# Design review: a minibinder against a halobacterial PIN-domain protein

Target, a putative nucleic acid-binding protein with a PIN domain, from Halobacteria: MTDSTVDFHPLFVDTGPLYARFDSADRHHDRTVSVLSRIREGSLRYRPLYTSRYVLGELTRLLLYNIGHTAASTALSTIRNSDLFVVLSDEQRSFQAACETFARYDDQAISLVDHLSAALAETHDIDHVFSFDCDFDTLGYVRVPDAHS

Starting design, a 65-residue minibinder: GPYTEEEMREMARLVAEGKDEELLKLLSNVMGYALGRPVSLEEVVRFAKEHPEELVEYIKDYTEI

In silico complex, binder last:
């Protein structure tokens, strides 16, 4: 008897979906809530959910600017206390790699944080990224959600 | 989540007293989405006075990930 319950994949979660989760006015809020609900329920087969200290820094800065301190601090605490999330911390080697790719791809509007996310994902063998930014398609990742997920 | 039930009830009490402007901003964001229209900080305060348990539910929903 074969059962697909053993084929969970790791997923890297970008700033965009995390921001959309905690700014209820964001245009991607509903889609993000839906994806996270499906992951939590097991119908979308992603575990664990990875993110990075750089993503959390970017997230909290955006929430602080656009909503306020309590929104930013609450979002940070919610992610850090979640059993679903692992915040990656082995960043020195990945930071150097990201700086090099940022400099090399001088004809692309891809942020340093996105290059950092890609470098961390590669180091940890993560092939799927939750992001609304098509730059991750360009960087060679399977992007979640696609148009039909 | 990051808050206990007692902490969320204290947050609701502070909001009902018009205290903690940063929490009012968070709740204005959440309630504006839930109601489909802008929600002023003054409306958040009034709602907290009249519906404190429902305000707690907004905080709970915000912190479920």
């Amino acid at each position: 008897m074969t059962d697909s319950t053993v084929d969970f994949h790791p997923l890297f979660v970008d700033t965009g979906p995390l921001y959309a989760r905690f700014d209820s006015a964001d245009r991607h809020h509903d889609r993000t809530v839906s994806v996270l609900s499906r992951i939590r329920e097991g119908s979308l087969r992603y575990r664990p959910l990875y993110t990075s200290r750089y993503v959390l820094g970017e997230l909290t800065r955006l929430l602080l600017y656009n909503i306020g301190h309590t929104a930013a601090s609450t979002a940070l605490s919610t992610i850090r206390n979640s059993d679903l999330f692992v915040v990656l911390s082995d960043e020195q080697r990945s930071f150097q790699a990201a700086c090099e790719t940022f400099a090399r791809y001088d004809d692309q509007a891809i942020s340093l944080v996105d290059h950092l996310s890609a470098a961390l994902a590669e180091t940890h063998d993560i092939d799927h990224v939750f992001s609304f930014d098509c730059d991750f398609d360009t960087l060679g990742y399977v992007r979640v959600p696609d148009a039909h997920s | 989540g990051p808050y206990t039930e007692e902490e969320m009830r204290e947050m609701a009490r502070l909001v009902a007293e018009g205290k903690d402007e940063e929490l009012l901003k968070l709740l204005s964001n959440v309630m504006g989405y839930a109601l489909g229209r802008p929600v002023s900080l003054e409306e958040v305060v009034r709602f907290a006075k009249e519906h404190p348990e429902e305000l707690v539910e907004y905080i709970k929903d915000y912190t479920e990930i």

The site had two main parts. Binder helix 2 lay across the target from I67–T74 to S24 and H29. Binder helix 4 and its tail met target R21 and F22, ending at a nonpolar patch formed by F22, L36, T78 and F85. None of these binders was made or tested, so all structures and binding effects are predictions.

Each candidate was built on the current lead, initially the starting design, and compared with it. Replacements always refer to the binder.

## L26→F

Binder L26, in helix 2, rested against target T70 and A71. The predicted verdict on replacing it with phenylalanine was a gain, and this candidate became the current lead.

F26 kept both contacts and reached target T74, suggesting that the larger side chain covered this helical surface better. Binder E22 gained a hydrogen bond to the target's T70 backbone, while binder N29 exchanged its bond to target D23 for one to the F22 backbone.

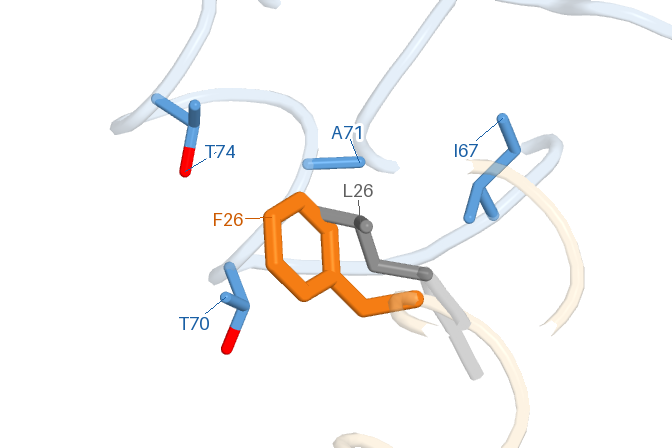
L26→F beside target I67, T70, A71 and T74, with the old side chain gray, the new one orange and target residues blue. Each close-up shows one of several predicted models, with close polar atoms joined by dashes; the text goes by what most predictions agree on, which may be fewer bonds.

## G32→Q/Y62→Q

Binder G32, in helix 2, grazed target S24. Binder Y62, in helix 4, lay against target F22 and T74 and hydrogen-bonded to the F22 backbone. With glutamine at both positions, predicted affinity fell sharply.

Q32 remained at the margin, while Q62 kept only a backbone hydrogen bond to target R21. Lost aromatic packing was the likelier cause, although the two replacements were not separated.

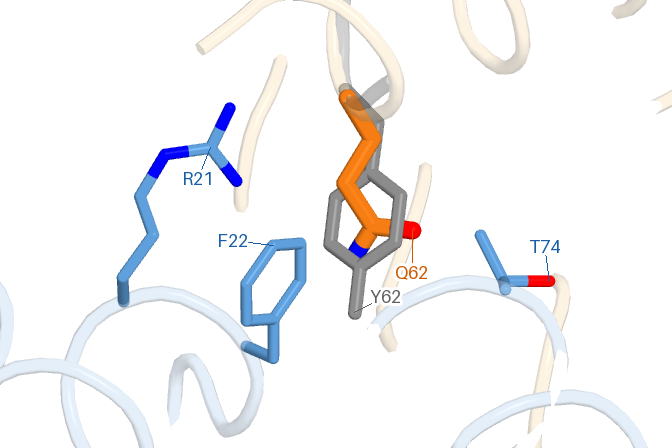
Y62→Q with target R21, F22 and T74.

## F26→T/N29→M

Binder F26 covered target T70, A71 and T74. One turn along helix 2, N29 hydrogen-bonded to target F22 and S24. The F26→T/N29→M pair severely compromised predicted affinity.

T26 scarcely reached the target, and M29 leaned on target I67 without the asparagine's bonds. Binder E22 also lost its bonds to the target backbone. Both reduced packing and lost polar contacts could have contributed.

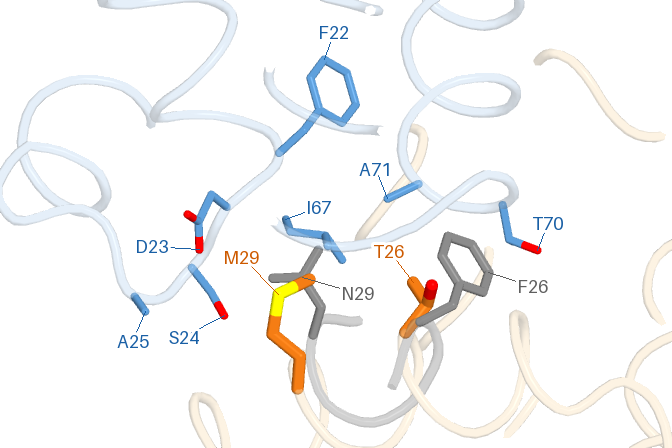
F26→T/N29→M among target F22, S24, I67, T70 and A71.

## F26→M

This candidate exchanged the binder's F26 ring, seated on target T70, A71 and T74, for methionine. In the prediction, the result was essentially no change in binding, and F26 stayed.

M26 touched the same target residues. A long, flexible nonpolar side chain could apparently stand in for the ring, so reach seemed to matter more than aromaticity.

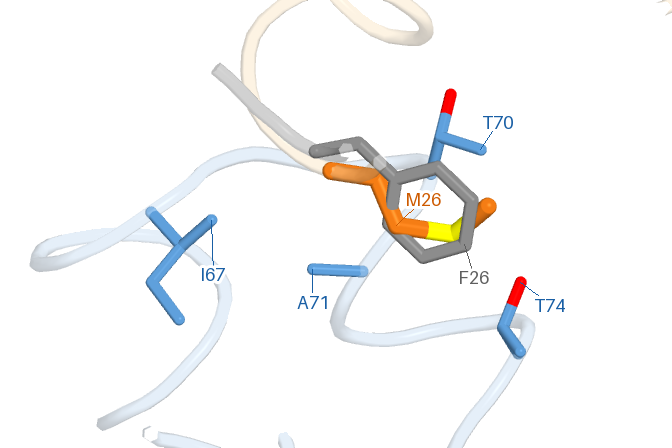
F26→M beside target I67, T70, A71 and T74.

## F26→H/Y62→F

Binder F26 and Y62 both contacted target T74, and the tyrosine also hydrogen-bonded to the target's F22 backbone. The computed verdict on F26→H/Y62→F was a large loss.

Both new rings kept their packing partners, but F62 had no hydroxyl for that bond. The contacts alone hardly explained so large a drop. Partly burying a polar histidine may have been costly, though neither replacement was examined alone.

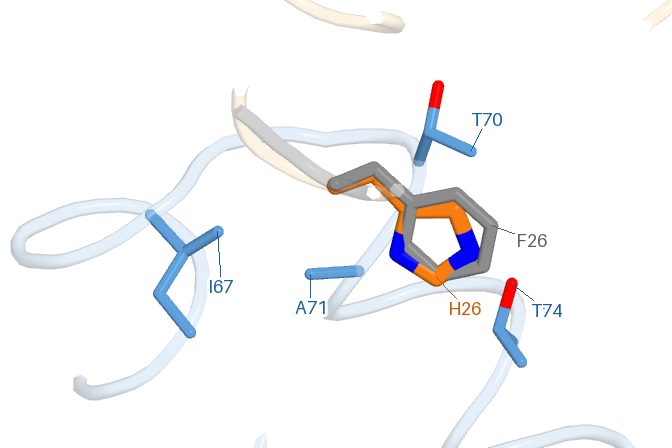
F26→H with target I67, T70, A71 and T74.

## N29→E

Binder N29 made hydrogen bonds with target S24 and the backbone of target F22. With glutamate in its place, modelled affinity dropped steeply.

The candidate could not be placed reliably on the target. Glutamate is longer than asparagine, cannot donate side-chain hydrogen bonds when charged, and would sit near acidic target D23. Any of these could have disfavored it.

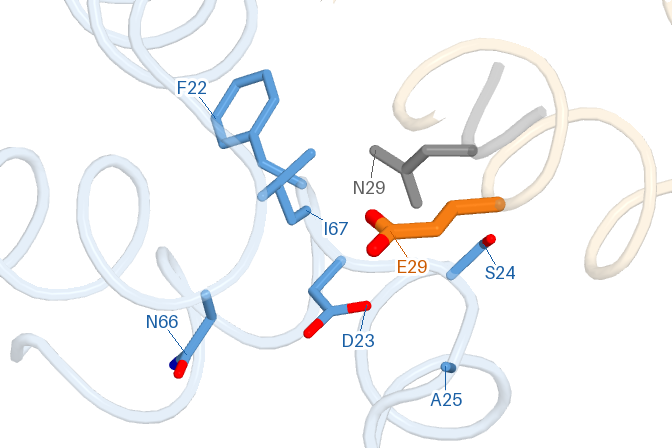
N29→E laid onto the earlier design's pose, near target F22, D23, S24 and I67.

## Y3→V

Binder Y3, in the N-terminal loop, touched target T74 and hydrogen-bonded to it. The Y3→V replacement left predicted affinity about the same and was not carried forward.

V3 only brushed target T74 and S77, while binder P2 picked up target N81. The tyrosine's contacts therefore seemed to contribute little, as is common at an interface edge where water competes for hydrogen bonds.

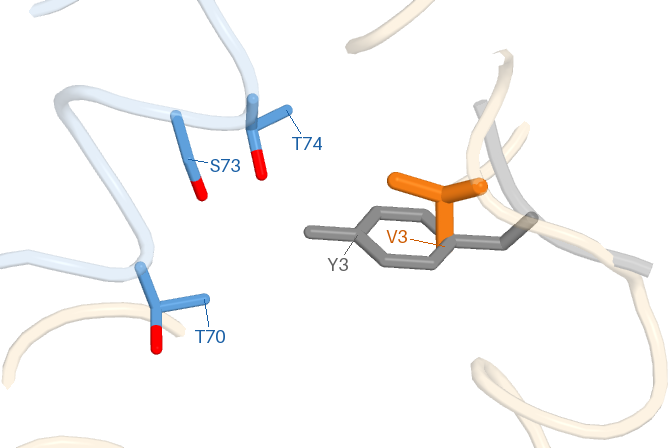
Y3→V near target T70, S73 and T74.

## I65→D

The binder's last residue, I65, nestled among target F22, L36, T78 and F85. When it became aspartate, the result was a large loss of predicted binding.

D65 left that patch, forming a salt bridge with target R40 and a backbone hydrogen bond to target S82. These new polar contacts apparently could not repay the loss of hydrophobic burial.

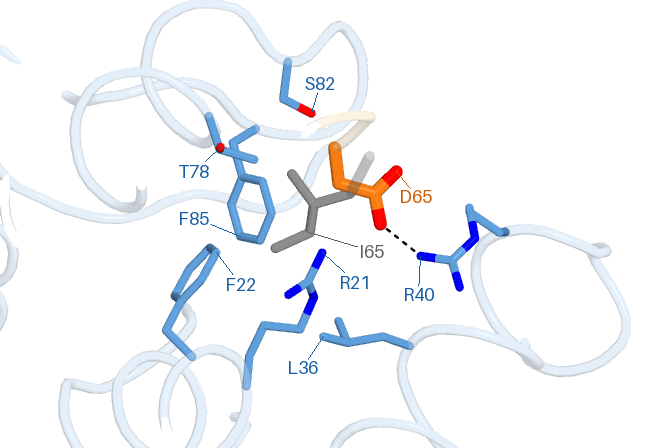
I65→D among target F22, L36, R40, T78, S82 and F85.

## Y62→W

Binder Y62 combined packing against target F22 and T74 with a hydrogen bond to the F22 backbone. The predicted verdict on tryptophan was neutral, so the current lead kept tyrosine.

W62 lost that bond but retained the packing and extended it to target A75. Either the added surface compensated, or the bond mattered less than having a large ring there.

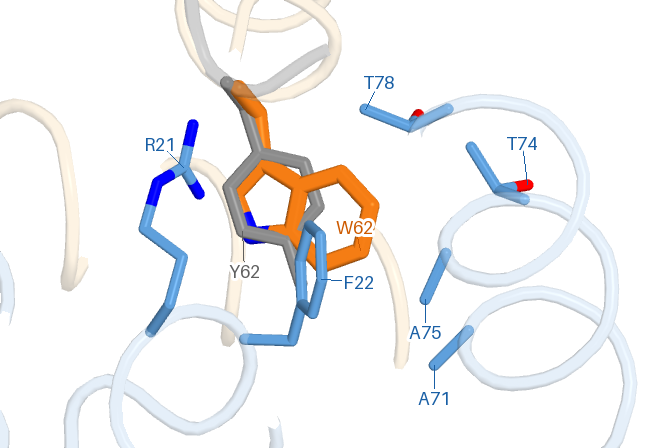
Y62→W with target R21, F22, T74 and A75.

## E22→I/Y62→E

Binder E22, in helix 2, hydrogen-bonded to the backbone of target H69 and T70, while binder Y62 covered target F22 and T74. With E22→I/Y62→E, expected affinity fell far below that of the current lead.

No dependable bound arrangement emerged. Isoleucine cannot accept side-chain hydrogen bonds, and glutamate put a charge where a ring had packed, so either change could have been responsible.

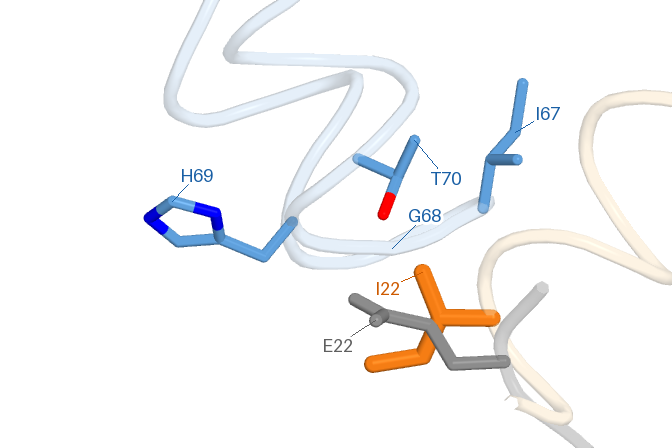
E22→I near target I67, G68, H69 and T70.

## N29→W/I65→T

Binder N29 bonded to target F22 and S24, and binder I65 occupied the nonpolar patch. The N29→W/I65→T pair greatly weakened computed affinity.

W29 lay against target D23, S24 and I67 but kept only the bond made by its own backbone. T65 retained target F85 and bonded to R40 and S82, losing F22, L36 and T78. Each position plausibly received the wrong chemistry, but their shares of the loss remained unknown.

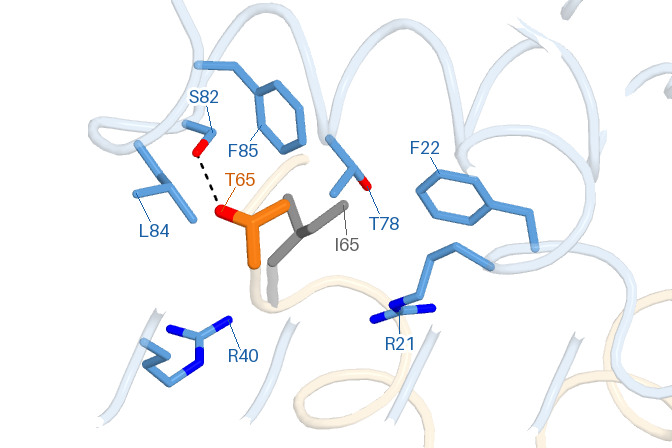
I65→T among target F22, R40, T78, S82 and F85.

## F26→L/E64→R

Binder F26 spanned target T70, A71 and T74, while E64 in the binder's tail bonded through its backbone to target R21. Taking on F26→L/E64→R brought a large predicted loss of binding.

L26 gave up target T74, undoing the earlier gain, and R64 kept the backbone bond. A positive charge near target R21 may have added a penalty, although the contacts did not show one.

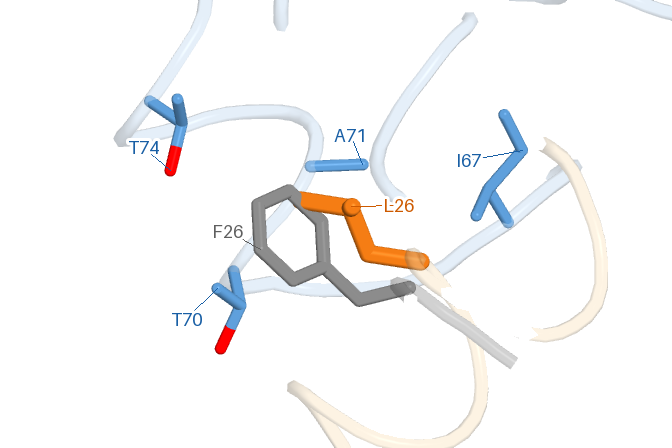
F26→L beside target I67, T70, A71 and T74.

## E22→Q/Y33→V

Binder E22 engaged target G68, H69 and T70. Farther along helix 2, Y33 rested on target R21, H29 and V33. The modelled verdict on E22→Q/Y33→V was a loss.

Q22 kept only the bond to the target's H69 backbone, and the new valine touched target S24 and H29. A neutral amide may have suited the start of that target helix less well than a carboxylate, but the valine's effect was not separated.

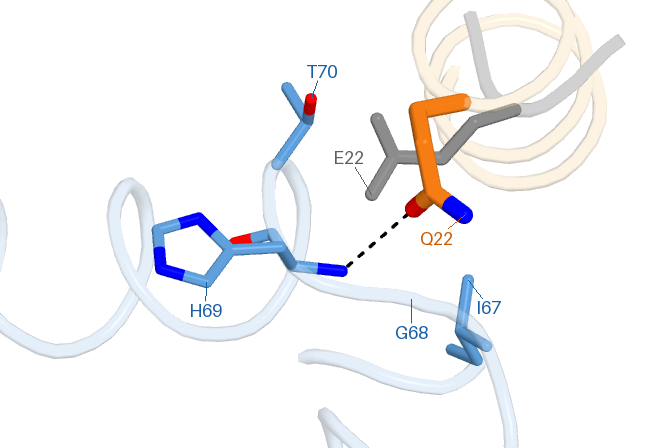
E22→Q with target I67, G68, H69 and T70.

## P2→S/N29→F

Binder P2, in the N-terminal loop, skimmed target S77, T78 and N81, while binder N29 bonded to target F22 and S24. With P2→S/N29→F, predicted affinity fell heavily.

S2 gained hydrogen bonds to target S77 and T78. F29 contacted target D23 and I67 but lacked the asparagine's side-chain bonds. Although paired, this result fitted the other replacements at position 29, pointing to a need for a small amide.

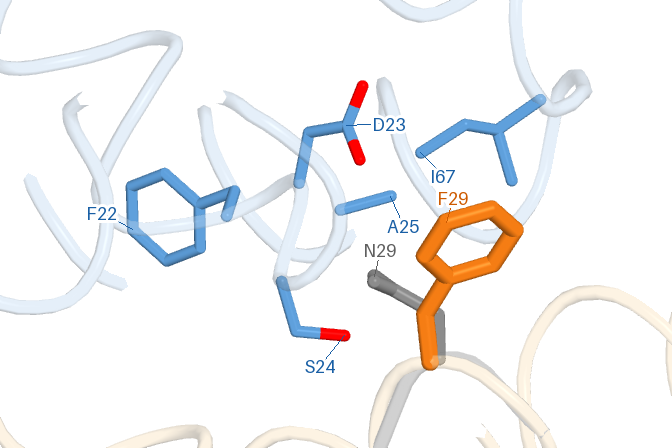
N29→F near target F22, D23, S24 and I67.

## E22→D/G32→A

Binder E22 hydrogen-bonded to target H69 and T70, and binder G32 made only glancing contact with target S24. The E22→D/G32→A pair boosted predicted affinity, and both replacements joined F26 in the current lead.

D22 preserved the hydrogen bonds and A32 remained peripheral, so no new contact explained the gain. Aspartate may have capped the target helix with less flexibility to lose, and alanine may have steadied binder helix 2. Neither could be credited alone.

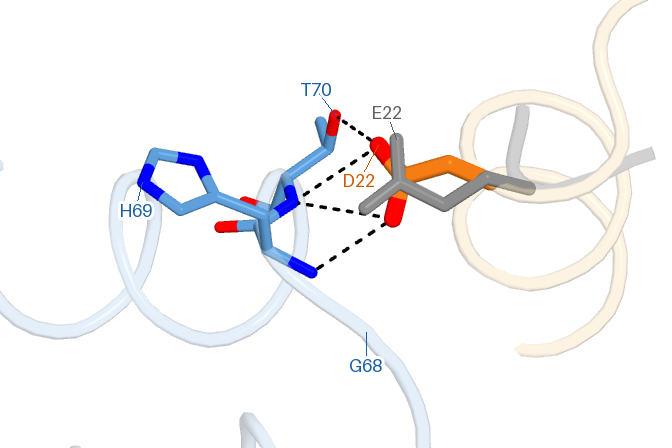
E22→D beside target G68, H69 and T70.

## F26→D

In the new lead, binder F26 still covered target T70, A71 and T74. When the binder took on aspartate there, the computed result was a severe loss of binding.

The prediction gave no trustworthy placement from which to read contacts. A short, charged side chain probably both left the surface uncovered and resisted losing its surrounding water.

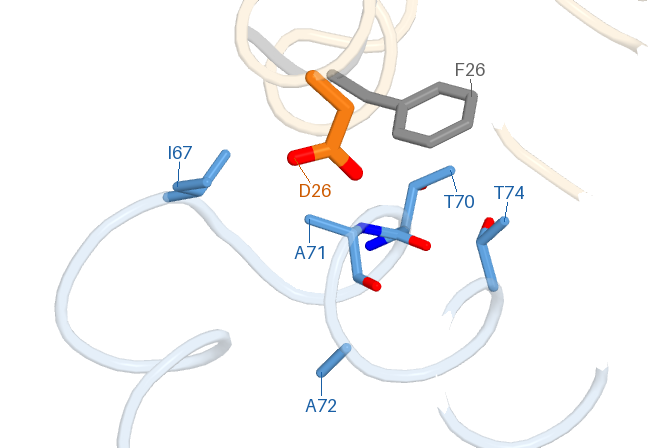
F26→D laid onto the earlier design's pose, near target I67, T70, A71 and T74.

## Y33→D

Binder Y33 now lay against target R21 and H29. The predicted verdict on aspartate at this position was neutral, and tyrosine was retained.

D33 formed a salt bridge with target R21 and a hydrogen bond with target H29. On this polar part of the site, those interactions seemed a fair exchange for ring packing.

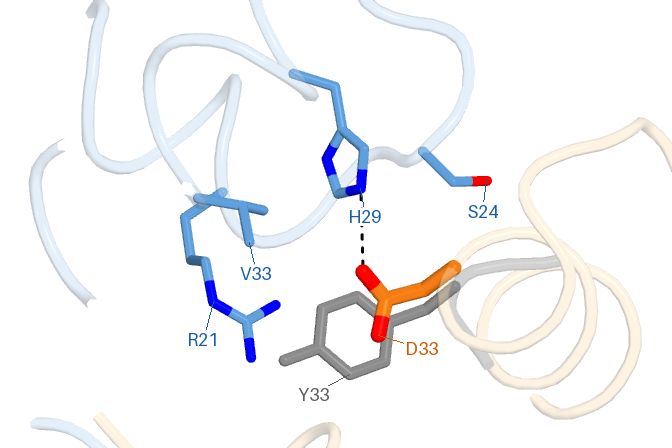
Y33→D with target R21, S24, H29 and V33.

## Y33→S

This candidate replaced the same binder tyrosine, resting on target R21 and H29, with serine. Modelled affinity stayed about where it was, and the current lead did not change.

S33 made just a hydrogen bond to target H29. Since it offered neither a ring nor a charge, this position appeared to require neither.

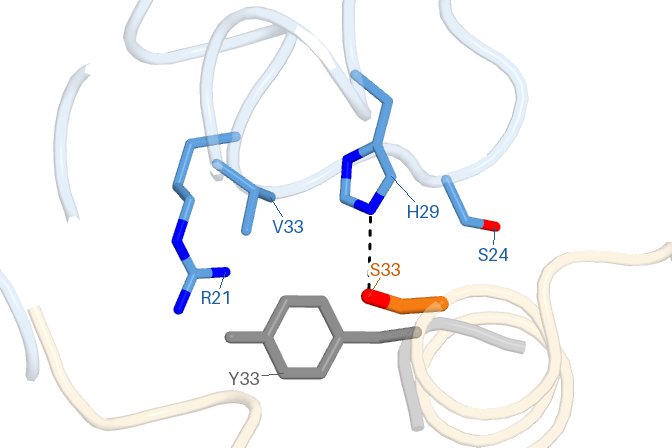
Y33→S near target R21, S24, H29 and V33.

## K25→P/F26→L

Binder K25, in helix 2, lay along target I67 and hydrogen-bonded to its backbone, while binder F26 covered target T70, A71 and T74. The K25→P/F26→L pair strongly compromised predicted affinity and was not kept.

P25 still touched target I67 but lost the bond, and this time L26 reached the same residues as phenylalanine. Proline may have strained the helix, compounding a return to leucine that had already ranked lower.

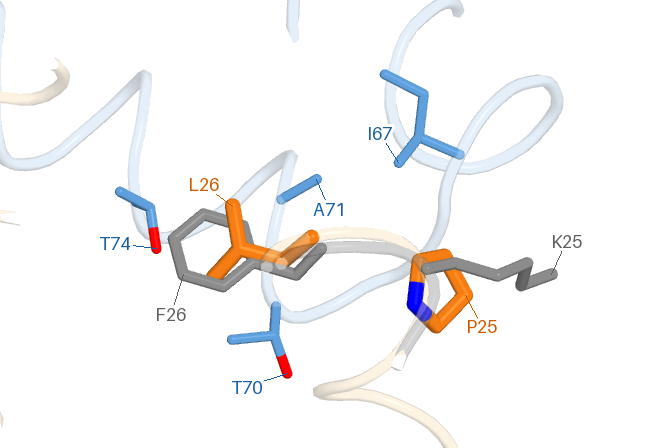
K25→P/F26→L with target I67, T70, A71 and T74.

## L26→F/E22→D/G32→A together

The best design overall was the E22→D/G32→A candidate, which also carried L26→F. Its predicted binding was far better than that of the starting design, and its interface was modelled with confidence.

Final sequence: GPYTEEEMREMARLVAEGKDEDLLKFLSNVMAYALGRPVSLEEVVRFAKEHPEELVEYIKDYTEI

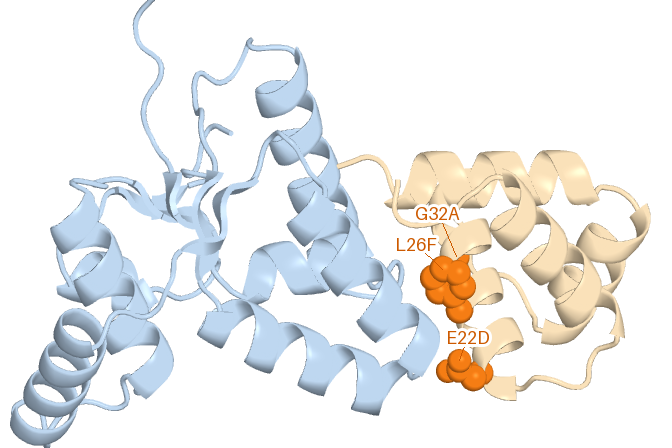
The whole final complex, with the target pale blue, the binder pale orange and side chains that differ from the start as orange spheres.

## What the predictions favored for this target

The predictions favored hydrophobic packing at binder positions 26, 62 and 65. Position 26 did best with phenylalanine or methionine across target T70, A71 and T74. Position 62 suited tyrosine or tryptophan against target F22 and T74, and position 65 suited isoleucine in the patch around target F22, L36 and F85.

They also favored compact polar groups facing the target's backbone. Asparagine was preferred at binder position 29, where every candidate carrying a replacement fared far worse, although only glutamate was tried alone. An acid suited binder position 22, beside target H69 and T70, with the best result coming from aspartate paired with alanine at 32. Binder positions 3 and 33 tolerated the single replacements tried and looked the safest to vary.

The clearest things to avoid were acids at binder positions 26, 29 and 65. Paired replacements also cautioned, less directly, against polar side chains at 26, 62 and 65, bulky nonpolar ones at 29, arginine at 64 and proline within helix 2. New hydrogen bonds or salt bridges did not rescue predicted binding when the main hydrophobic contacts or the bonds of binder N29 were lost.